# Tuning an antibody against a Bacteroidota DNA-binding protein

The target is a DNA-binding protein from Bacteroidota, possibly a single domain of it: MKTQSKTEAKKLAKAYSYNKEYADVPVYIIYCSRTEKYYVDTNGLIRLWEKLIGYYVNGVYTSEK

The starting antibody Fv, with heavy and light chains each numbered sequentially: VH: QVQLVQSGAEVKKPGSSVKVSCKASGGSISRTIISWVRQAPGQGLEWMGWIYPYSGETNYAQKFQGRVIITADESSNTAYMELNSLKSEDTAVYYCAKVNPFLDFYDGKIYMDVFLIWGQGTMVTVSS VL: DIVLTQTPLSLPVSLGDQASISCRSSQSLLDDDGDNNLHWYLQKPGQSPKLLIYKDSGYDSGVPDRFSGSGSGTDFTLKISRVEAEDLGVYFCSQGSQGNTVTFGAGTKLELK

In silico complex, binder last:
């Protein structure tokens, strides 16, 4: 799922991070400059035109600086 | 960062079995996919199968179906690959690799992407 | 089952040369988001393979900018603008677009003339 809303992407990442299958797994929030949209992913790979916004682990957020 | 350390080289006779271990450090294997890939001398990479230790779900490449058993022991943070009925053609370096799973929220299926973390490889030689 | 065909199988070069390695897929690897799900690994002599190109693109892991991927759903090219000694080894393309299985190309050995 990709969205123009940073808030929606963060809500989705937080919801995934509470799932038992994702316990202790970082759920990353990524911005793609080519589509101007946010998405979530668990592999942590950030393409050259992308920016890591932050991630959730077990419902706890860490921002990228 | 997670590191994967594999068991040592083995020399086996045709018809026997081998069990290679893959121990993780720096993170749990439970909610990751551990995949196994082999490479015969001078040859390319051949995917064998994977395990998702949290559920115990496995998936095997068709070529290895019936001969390979992939298991995991969460208490020792170790995955295993057992290959039975060895032939000389099974002489290869065997790698384990870690993939973070993507669980599709709507269909409940586990998806893989790329192999980010690889073990050092285990040489298995099958000769009489 | 998706088949990946790499050409050439061996690519002799001099340091400083451009290099181009092809991977052709039997099925389109383009997903609904417009990403090509084709990856490249480099296996240096005596080492395990390492991810070099993710989804036909560079990614933020220290991969040199002299490496670039391009492709069009079924035909993919890895280019090296100026070959350096640390680039020598075997390059593999891979895909996992069928969900829970993976296939690799046969590999292209980049080696000195």
């Amino acid at each position: 799922m990709k969205t123009q809303s940073k808030t929606e992407a963060k809500k989705l990442a937080k919801a995934y991070s509470y799932n038992k299958e994702y316990a202790d797994v970082p759920v990353y929030i990524i911005y793609c400059s080519r589509t101007e949209k946010y998405y979530v992913d668990t592999n942590g790979l950030i393409r050259l035109w992308e920016k890591l916004i932050g991630y959730y682990v077990n419902g706890v957020y860490t921002s990228e600086k | 960062q997670v590191q994967l350390v594999q068991s040592g080289a083995e020399v086996k006779k045709p018809g026997s079995s081998v069990k290679v271990s893959c121990k993780a450090s720096g993170g749990s294997i439970s909610r990751t996919i551990i995949s196994w890939v082999r490479q015969a001398p001078g040859q390319g990479l051949e995917w064998m199968g994977w395990i998702y230790p949290y559920s115990g779900e496995t998936n095997y490449a068709q070529k290895f179906q019936g001969r390979v058993i992939i298991t995991a022991d969460e208490s020792s943070n170790t995955a295993y690959m057992e290959l039975n009925s060895l032939k000389s053609e099974d002489t290869a370096v065997y790698y384990c690799a870690k993939v973070n799973p993507f669980l599709d929220f709507y269909d409940g299926k586990i998806y893989m992407d790329v192999f980010l973390i690889w073990g050092q490889g285990t040489m298995v030689t099958v000769s009489s | 089952d998706i088949v990946l065909t790499q050409t050439p199988l061996s690519l002799p070069v001099s340091l400083g040369d451009q290099a181009s390695i092809s991977c052709r897929s039997s099925q389109s690897l383009l997903d609904d988001d417009g990403d090509n799900n084709l990856h490249w690994y480099l296996q240096k002599p005596g080492q395990s393979p390492k991810l070099l190109i993710y989804k036909d693109s560079g990614y933020d892991s220290g991969v040199p900018d002299r490496f670039s991927g391009s492709g069009s759903g079924t035909d993919f090219t890895l280019k090296i603008s100026r070959v350096e000694a640390e680039d020598l080894g075997v390059y593999f393309c891979s895909q996992g677009s069928q969900g829970n299985t993976v296939t690799f190309g046969a590999g292209t050995k980049l080696e000195l003339k």

All structures and outcomes here are computed predictions, not laboratory measurements.

## 1. Light Tyr59 to His

Light Tyr59 sits in CDR-L2. The starting design, our incumbent for now, has no reliable pose, so the tyrosine's partners are unknown. Swapping it for the smaller, more polar histidine is predicted to diminish binding. The variant also lacks a reliable pose, leaving no contacts to explain the drop.

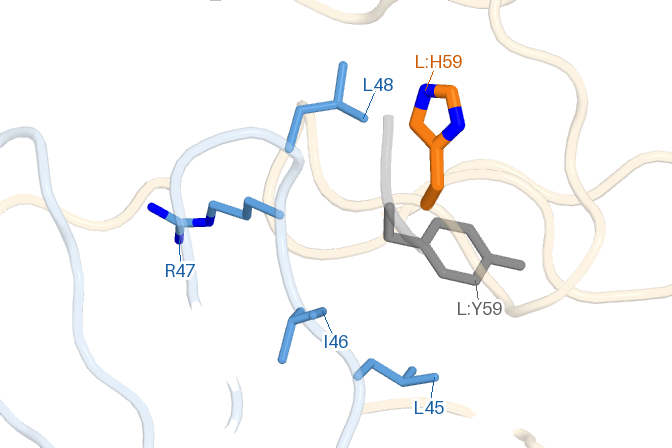
Light Tyr59 to His near target Leu45 and Arg47, with the old side chain gray, the new one orange and target residues blue. Dashes in these pictures mark polar contacts in a single prediction; only those that persist from model to model count as bonds in the text.

## 2. Heavy Phe105 to Tyr

This swap adds a hydroxyl to a CDR-H3 ring whose contacts are still undefined. Predicted binding stays about the same. The tyrosine rests against target Tyr16, but that brings no clear advantage, and the incumbent stands.

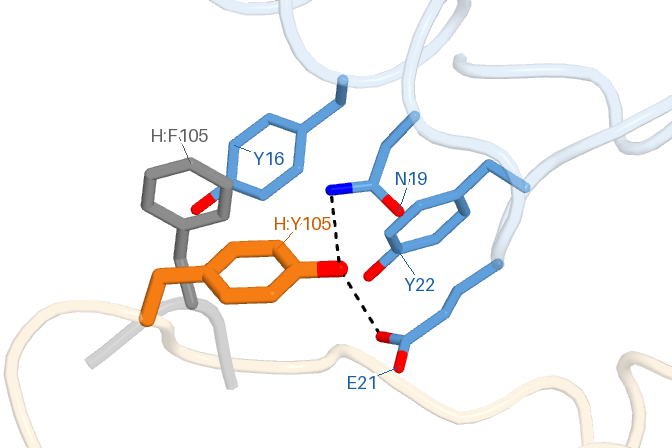
Heavy Phe105 to Tyr beside target Tyr16 and Tyr22.

## 3. Light Tyr54 to Met

Light Tyr54, a framework residue just before CDR-L2, likewise has no assignable partners. Methionine in its place is predicted to diminish binding. The variant cannot be placed with confidence, so we can only guess that the ring or its hydroxyl is missed.

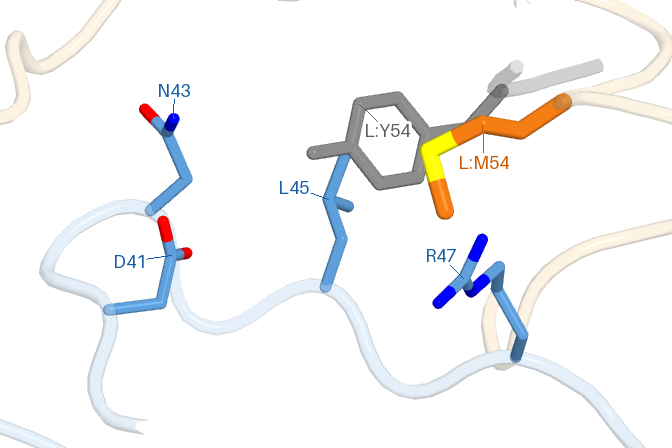
Light Tyr54 to Met near target Asn43, Leu45 and Arg47.

## 4. Heavy Tyr54 to Phe

The heavy chain has its own Tyr54, in CDR-H2, with contacts as yet unknown. Removing its hydroxyl leaves predicted binding essentially unchanged. The phenylalanine lies against target Lys20 and Glu21, whose carbon stems can support a ring. The swap is not kept.

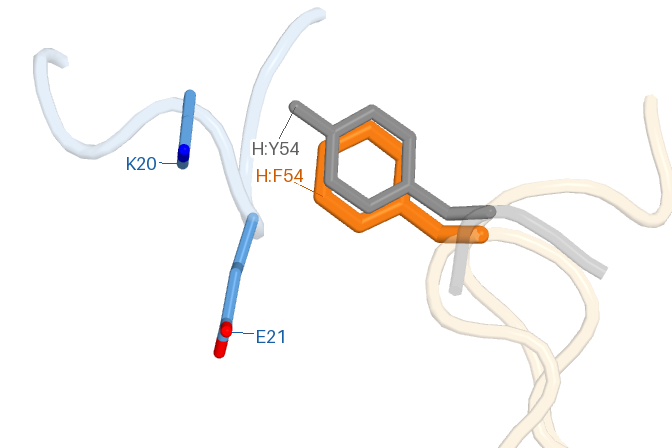
Heavy Tyr54 to Phe beside target Lys20 and Glu21.

## 5. Heavy Pro101 to Arg

Heavy Pro101 constrains the backbone early in CDR-H3, and what it touches in the starting design is uncertain. Arginine here is predicted to boost binding, and this variant becomes the incumbent.

The complex now has a pose we can read, although the arginine only grazes target Thr42. So light a contact hardly explains the gain. Removing proline may let the loop take a more suitable shape.

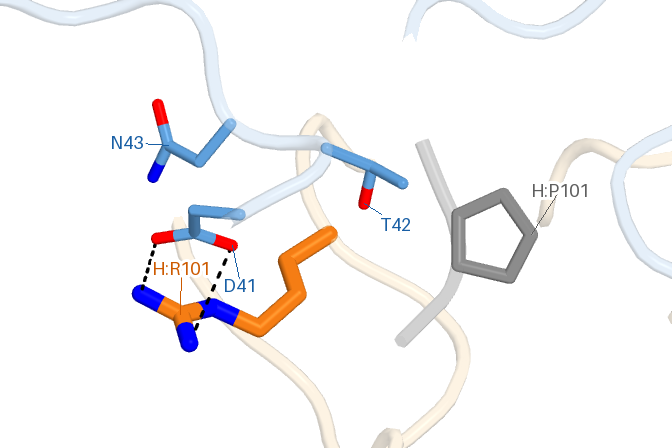
Heavy Pro101 to Arg near target Asp41, Thr42 and Asn43.

## 6. Heavy Tyr106 to Lys

In the incumbent, which now carries heavy Arg101, Tyr106 of CDR-H3 leans on target Met1. Changing it to lysine makes little difference to predicted binding. The lysine finds no lasting partner, suggesting that the Met1 contact is worth little in this design. Tyrosine stays.

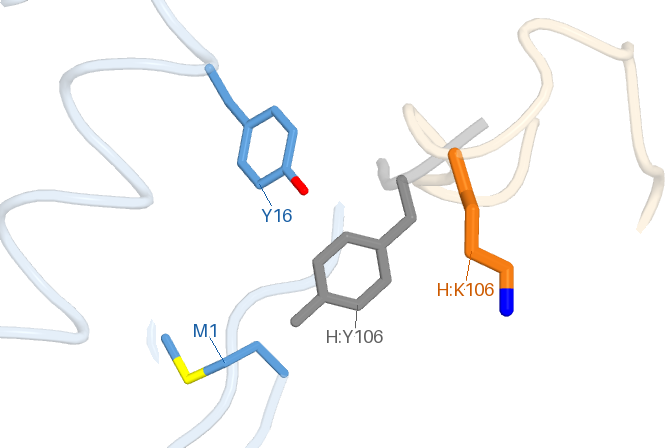
Heavy Tyr106 to Lys near target Met1 and Tyr16.

## 7. Heavy Arg31 to Val

From CDR-H1, heavy Arg31 hydrogen-bonds to the backbone of target Lys20 and packs against Glu21 and Val25. The swap to valine is predicted to diminish binding, and the pose becomes unreliable. Valine is short and has no side-chain donor, so it probably cannot replace arginine's hold on this target loop.

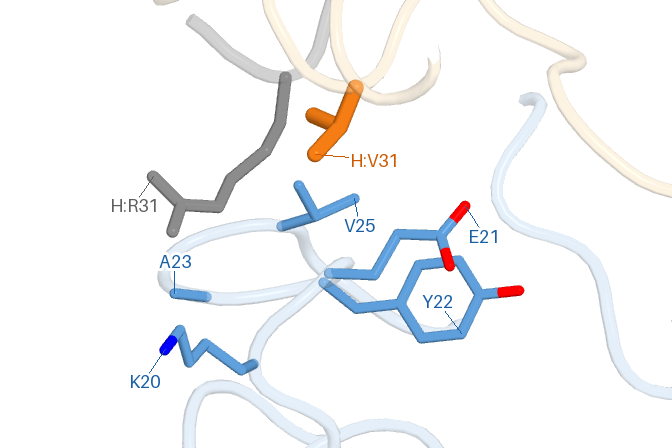
Heavy Arg31 to Val beside target Lys20, Glu21 and Val25.

## 8. Heavy Asp113 to Glu

Heavy Asp113, late in CDR-H3, forms a hydrogen bond with target Asn43. Lengthening it to glutamate has no clear effect on predicted binding. The bond survives, while heavy Asn100 stops packing against Asn43. The site appears to accommodate either acid, and the incumbent remains.

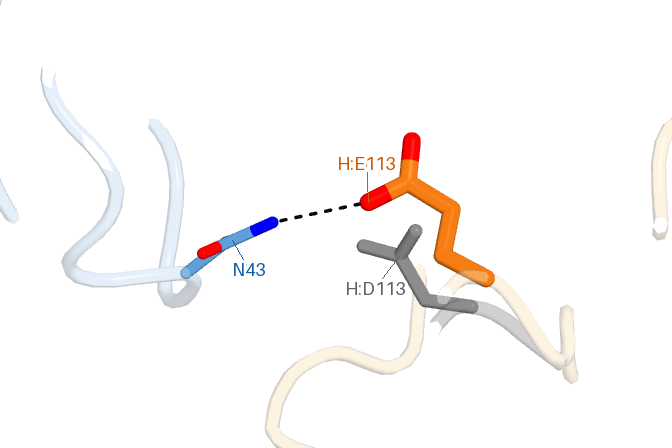
Heavy Asp113 to Glu beside target Asn43.

## 9. Light Gly58 to Arg

Light Gly58 in CDR-L2 just brushes target Arg47 and Leu48. Putting arginine there is predicted to diminish binding sharply, and no dependable pose remains. A large positive side chain could crowd this close approach and repel target Arg47. The binder's loop may also need a backbone shape that favors glycine.

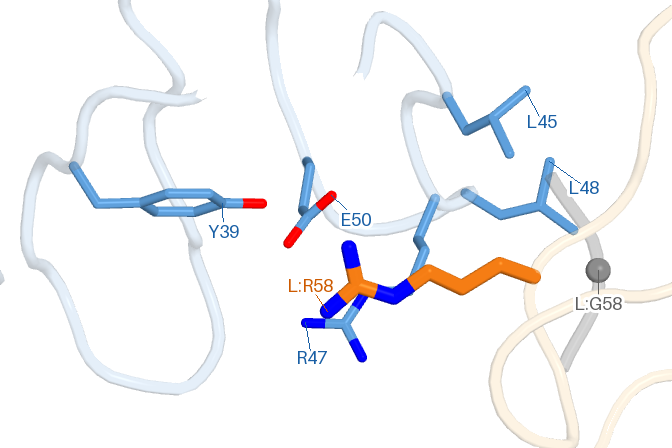
Light Gly58 to Arg in an overlay of the two designs, near target Arg47 and Leu48.

## 10. Heavy Phe105 to Tyr

This swap returns with heavy Arg101 in place. Phe105 now packs against target Tyr16 and Tyr22, and its backbone hydrogen-bonds to Tyr16. With tyrosine, predicted binding is about level.

The new ring only skims target Tyr16, Asn19 and Tyr22, while light Gly58 gains a backbone-to-backbone hydrogen bond with target Leu48. The losses and gain may offset each other. Phenylalanine stays.

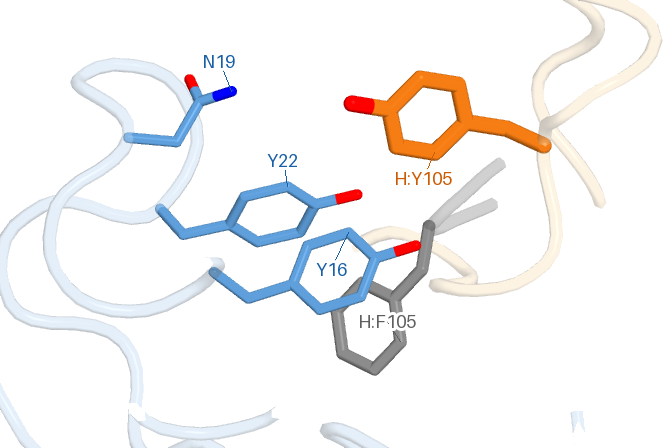
Heavy Phe105 to Tyr in an overlay of the two designs, near target Tyr16, Asn19 and Tyr22.

## 11. Heavy Asp113 to Gln

Here heavy Asp113, the hydrogen-bond partner of target Asn43, becomes a neutral amide. Predicted binding barely moves, and the incumbent holds. Glutamine makes no persistent target contact, and the backbone bond between light Gly58 and target Leu48 appears again. Taken with the glutamate variant, this suggests that neither the charge nor the hydrogen bond at heavy 113 is essential.

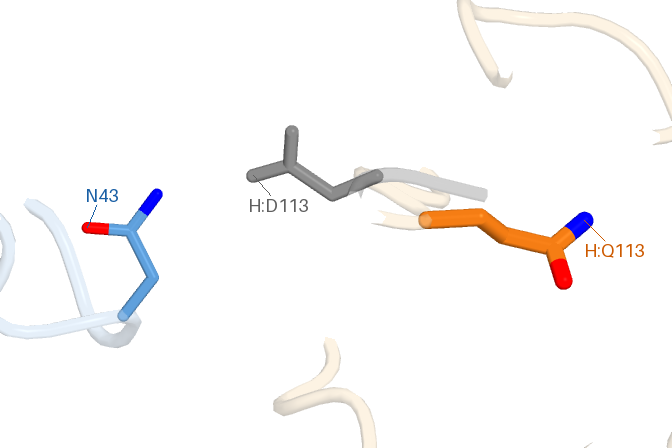
Heavy Asp113 to Gln beside target Asn43.

## 12. Light Tyr54 to Arg

In the incumbent, light Tyr54 hydrogen-bonds to target Asn43 and packs against Leu45. Arginine in this framework position is predicted to diminish binding greatly. The variant has no trustworthy pose. Methionine also fared worse here, so the likely need is for tyrosine's combination of a flat ring for the leucine and a hydroxyl for the asparagine.

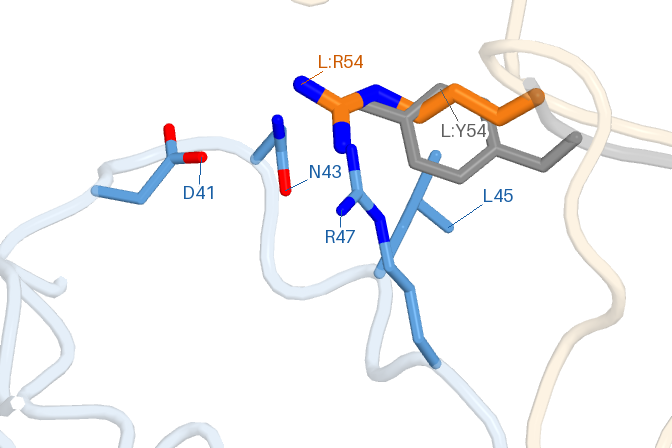
Light Tyr54 to Arg near target Asn43, Leu45 and Arg47.

## 13. Light Tyr59 to Leu

Light Tyr59 also rests on target Leu45 in the incumbent. Leucine, a hydrophobic replacement without the ring, is predicted to diminish binding by a wide margin, and the pose again becomes uncertain. Since histidine also did worse, neither greasiness nor a small ring seems sufficient. Tyrosine's broad face probably covers Leu45 better.

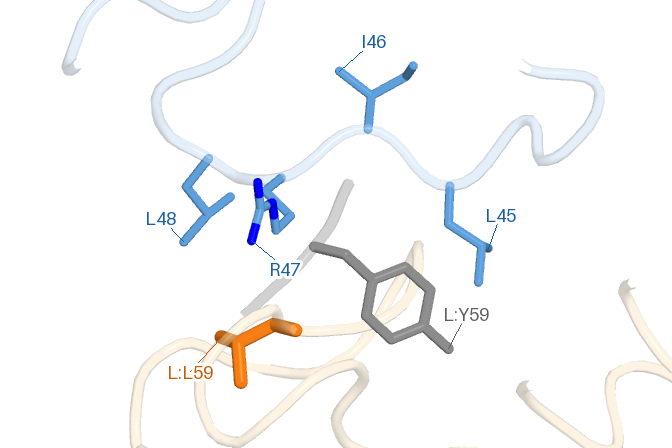
Light Tyr59 to Leu in an overlay of the two designs, near target Leu45, Ile46 and Leu48.

## 14. Heavy Phe102 to Gly

Heavy Phe102 follows Arg101 in CDR-H3 and has no consistent contact with the target. Removing its side chain is predicted to boost binding greatly, making this variant the incumbent.

The glycine backbone hydrogen-bonds to target Tyr22, and its neighbors engage as well. Heavy Arg101 packs against Tyr22, while heavy Asp104 bonds to Tyr16 through its side chain and to Tyr22 through its backbone. Heavy Phe105 gives up its packing on Tyr16. Shedding bulk and gaining flexibility likely lets the loop settle against these target tyrosines.

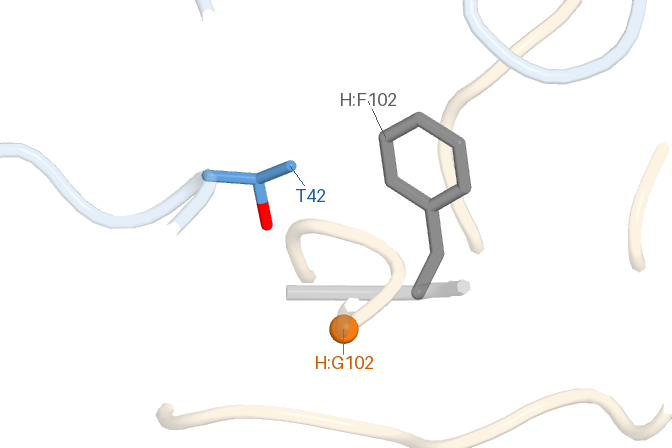
Heavy Phe102 to Gly in an overlay of the two designs, near target Thr42.

## 15. Heavy Phe105 to Tyr

With heavy Arg101 and Gly102 both carried forward, Phe105 packs against target Met1 and hydrogen-bonds to Tyr16 through its backbone. In this setting, the swap to tyrosine is predicted to diminish binding.

The ring still meets Met1, but the backbone bond disappears, and heavy Tyr106 loses its packing on target Tyr16. A hydroxyl that was tolerated earlier may now nudge the more closely fitted loop out of place.

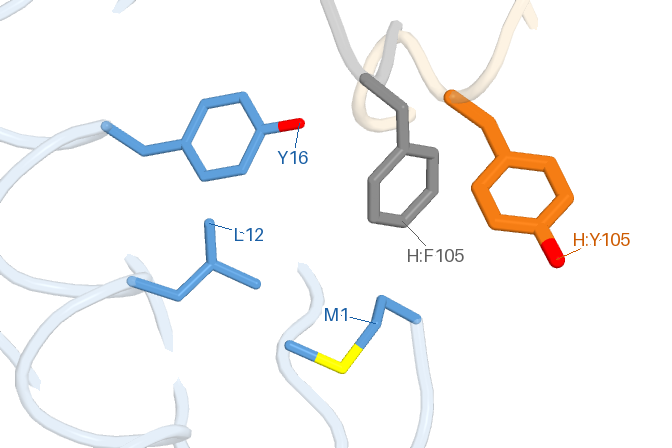
Heavy Phe105 to Tyr near target Met1, Leu12 and Tyr16.

## 16. Heavy Tyr54 to Phe

Heavy Tyr54 lies against target Glu21 in the incumbent. Trading it for phenylalanine leaves predicted binding much as it was. The ring packs on target Lys20 and Glu21, just as it did on the starting background, so the hydroxyl appears dispensable. The swap is not adopted.

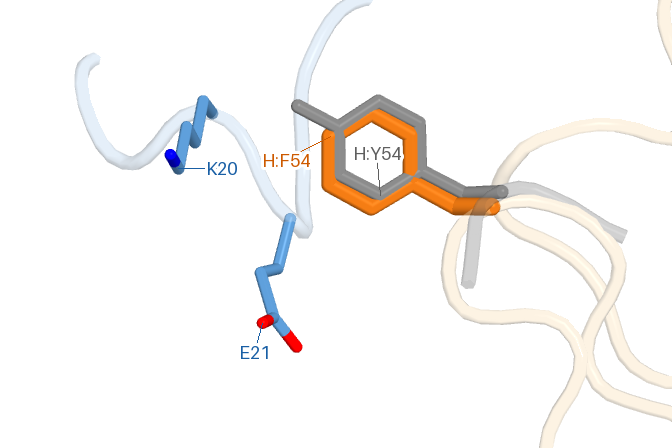
Heavy Tyr54 to Phe next to target Lys20 and Glu21.

## 17. Heavy Asp104 to Gln

Heavy Asp104 hydrogen-bonds to target Tyr16 with its side chain and to Tyr22 with its backbone. The longer, uncharged glutamine is predicted to diminish binding substantially.

Its backbone bonds to both tyrosines, but the side-chain bond is gone. Heavy Tyr106 also loses its packing and backbone bond with Tyr16, and heavy Tyr52 loses a hydrogen bond to target Glu21. The short carboxylate probably anchors the loop in a position that supports these other contacts.

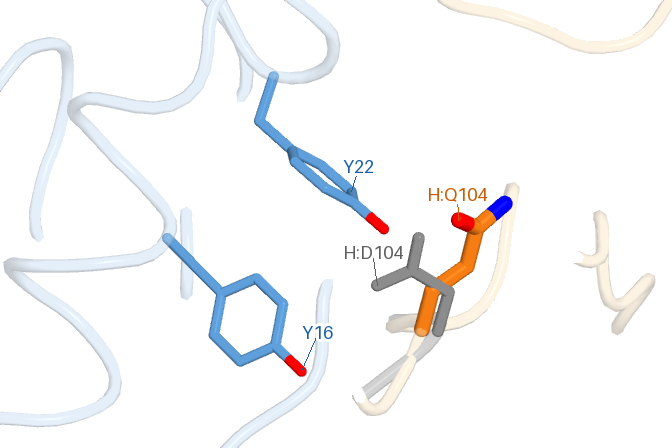
Heavy Asp104 to Gln beside target Tyr16 and Tyr22.

## What this target wants from a binder

The best design carries two swaps, heavy Pro101 to Arg and heavy Phe102 to Gly. Together they are predicted to boost binding greatly over the start, with a moderately confident interface.

Its sequence is: VH: QVQLVQSGAEVKKPGSSVKVSCKASGGSISRTIISWVRQAPGQGLEWMGWIYPYSGETNYAQKFQGRVIITADESSNTAYMELNSLKSEDTAVYYCAKVNRGLDFYDGKIYMDVFLIWGQGTMVTVSS VL: DIVLTQTPLSLPVSLGDQASISCRSSQSLLDDDGDNNLHWYLQKPGQSPKLLIYKDSGYDSGVPDRFSGSGSGTDFTLKISRVEAEDLGVYFCSQGSQGNTVTFGAGTKLELK

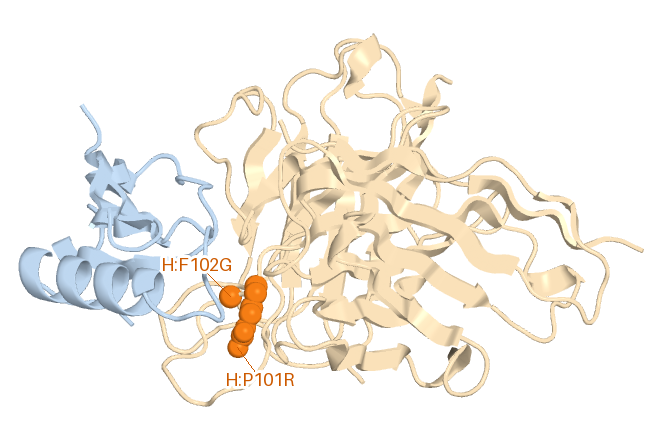
The final complex, with the target pale blue, the binder pale orange and side chains that differ from the start as orange spheres.

The predictions favor a CDR-H3 that fits closely around target Tyr16 and Tyr22. In the final model, heavy Arg101 forms a salt bridge with target Glu21 and both packs against and hydrogen-bonds to Tyr22. Glycine suits heavy 102, a short acid suits 104, and phenylalanine is preferred over tyrosine at 105. Heavy Leu103 contacts both target tyrosines and the stretch from Val40 to Thr42, though no variant tests it. Nearby, heavy 31 appears to need a long hydrogen-bond donor such as arginine to reach the target's Lys20 backbone.

On the light chain, the predictions favor tyrosines at 54 and 59 against target Leu45, with Tyr54 also bonding to Asn43, and glycine at 58. Heavy 54 and 113 look more forgiving. Heavy 106 tolerated lysine, but only before Gly102 arrived, and its ring now packs against target Leu12 and Tyr16.

The choices to avoid, by these predictions, are proline at heavy 101, a bulky ring at heavy 102, arginine at light 58, and swaps that strip away heavy Arg31, heavy Asp104 or either of those light-chain tyrosines.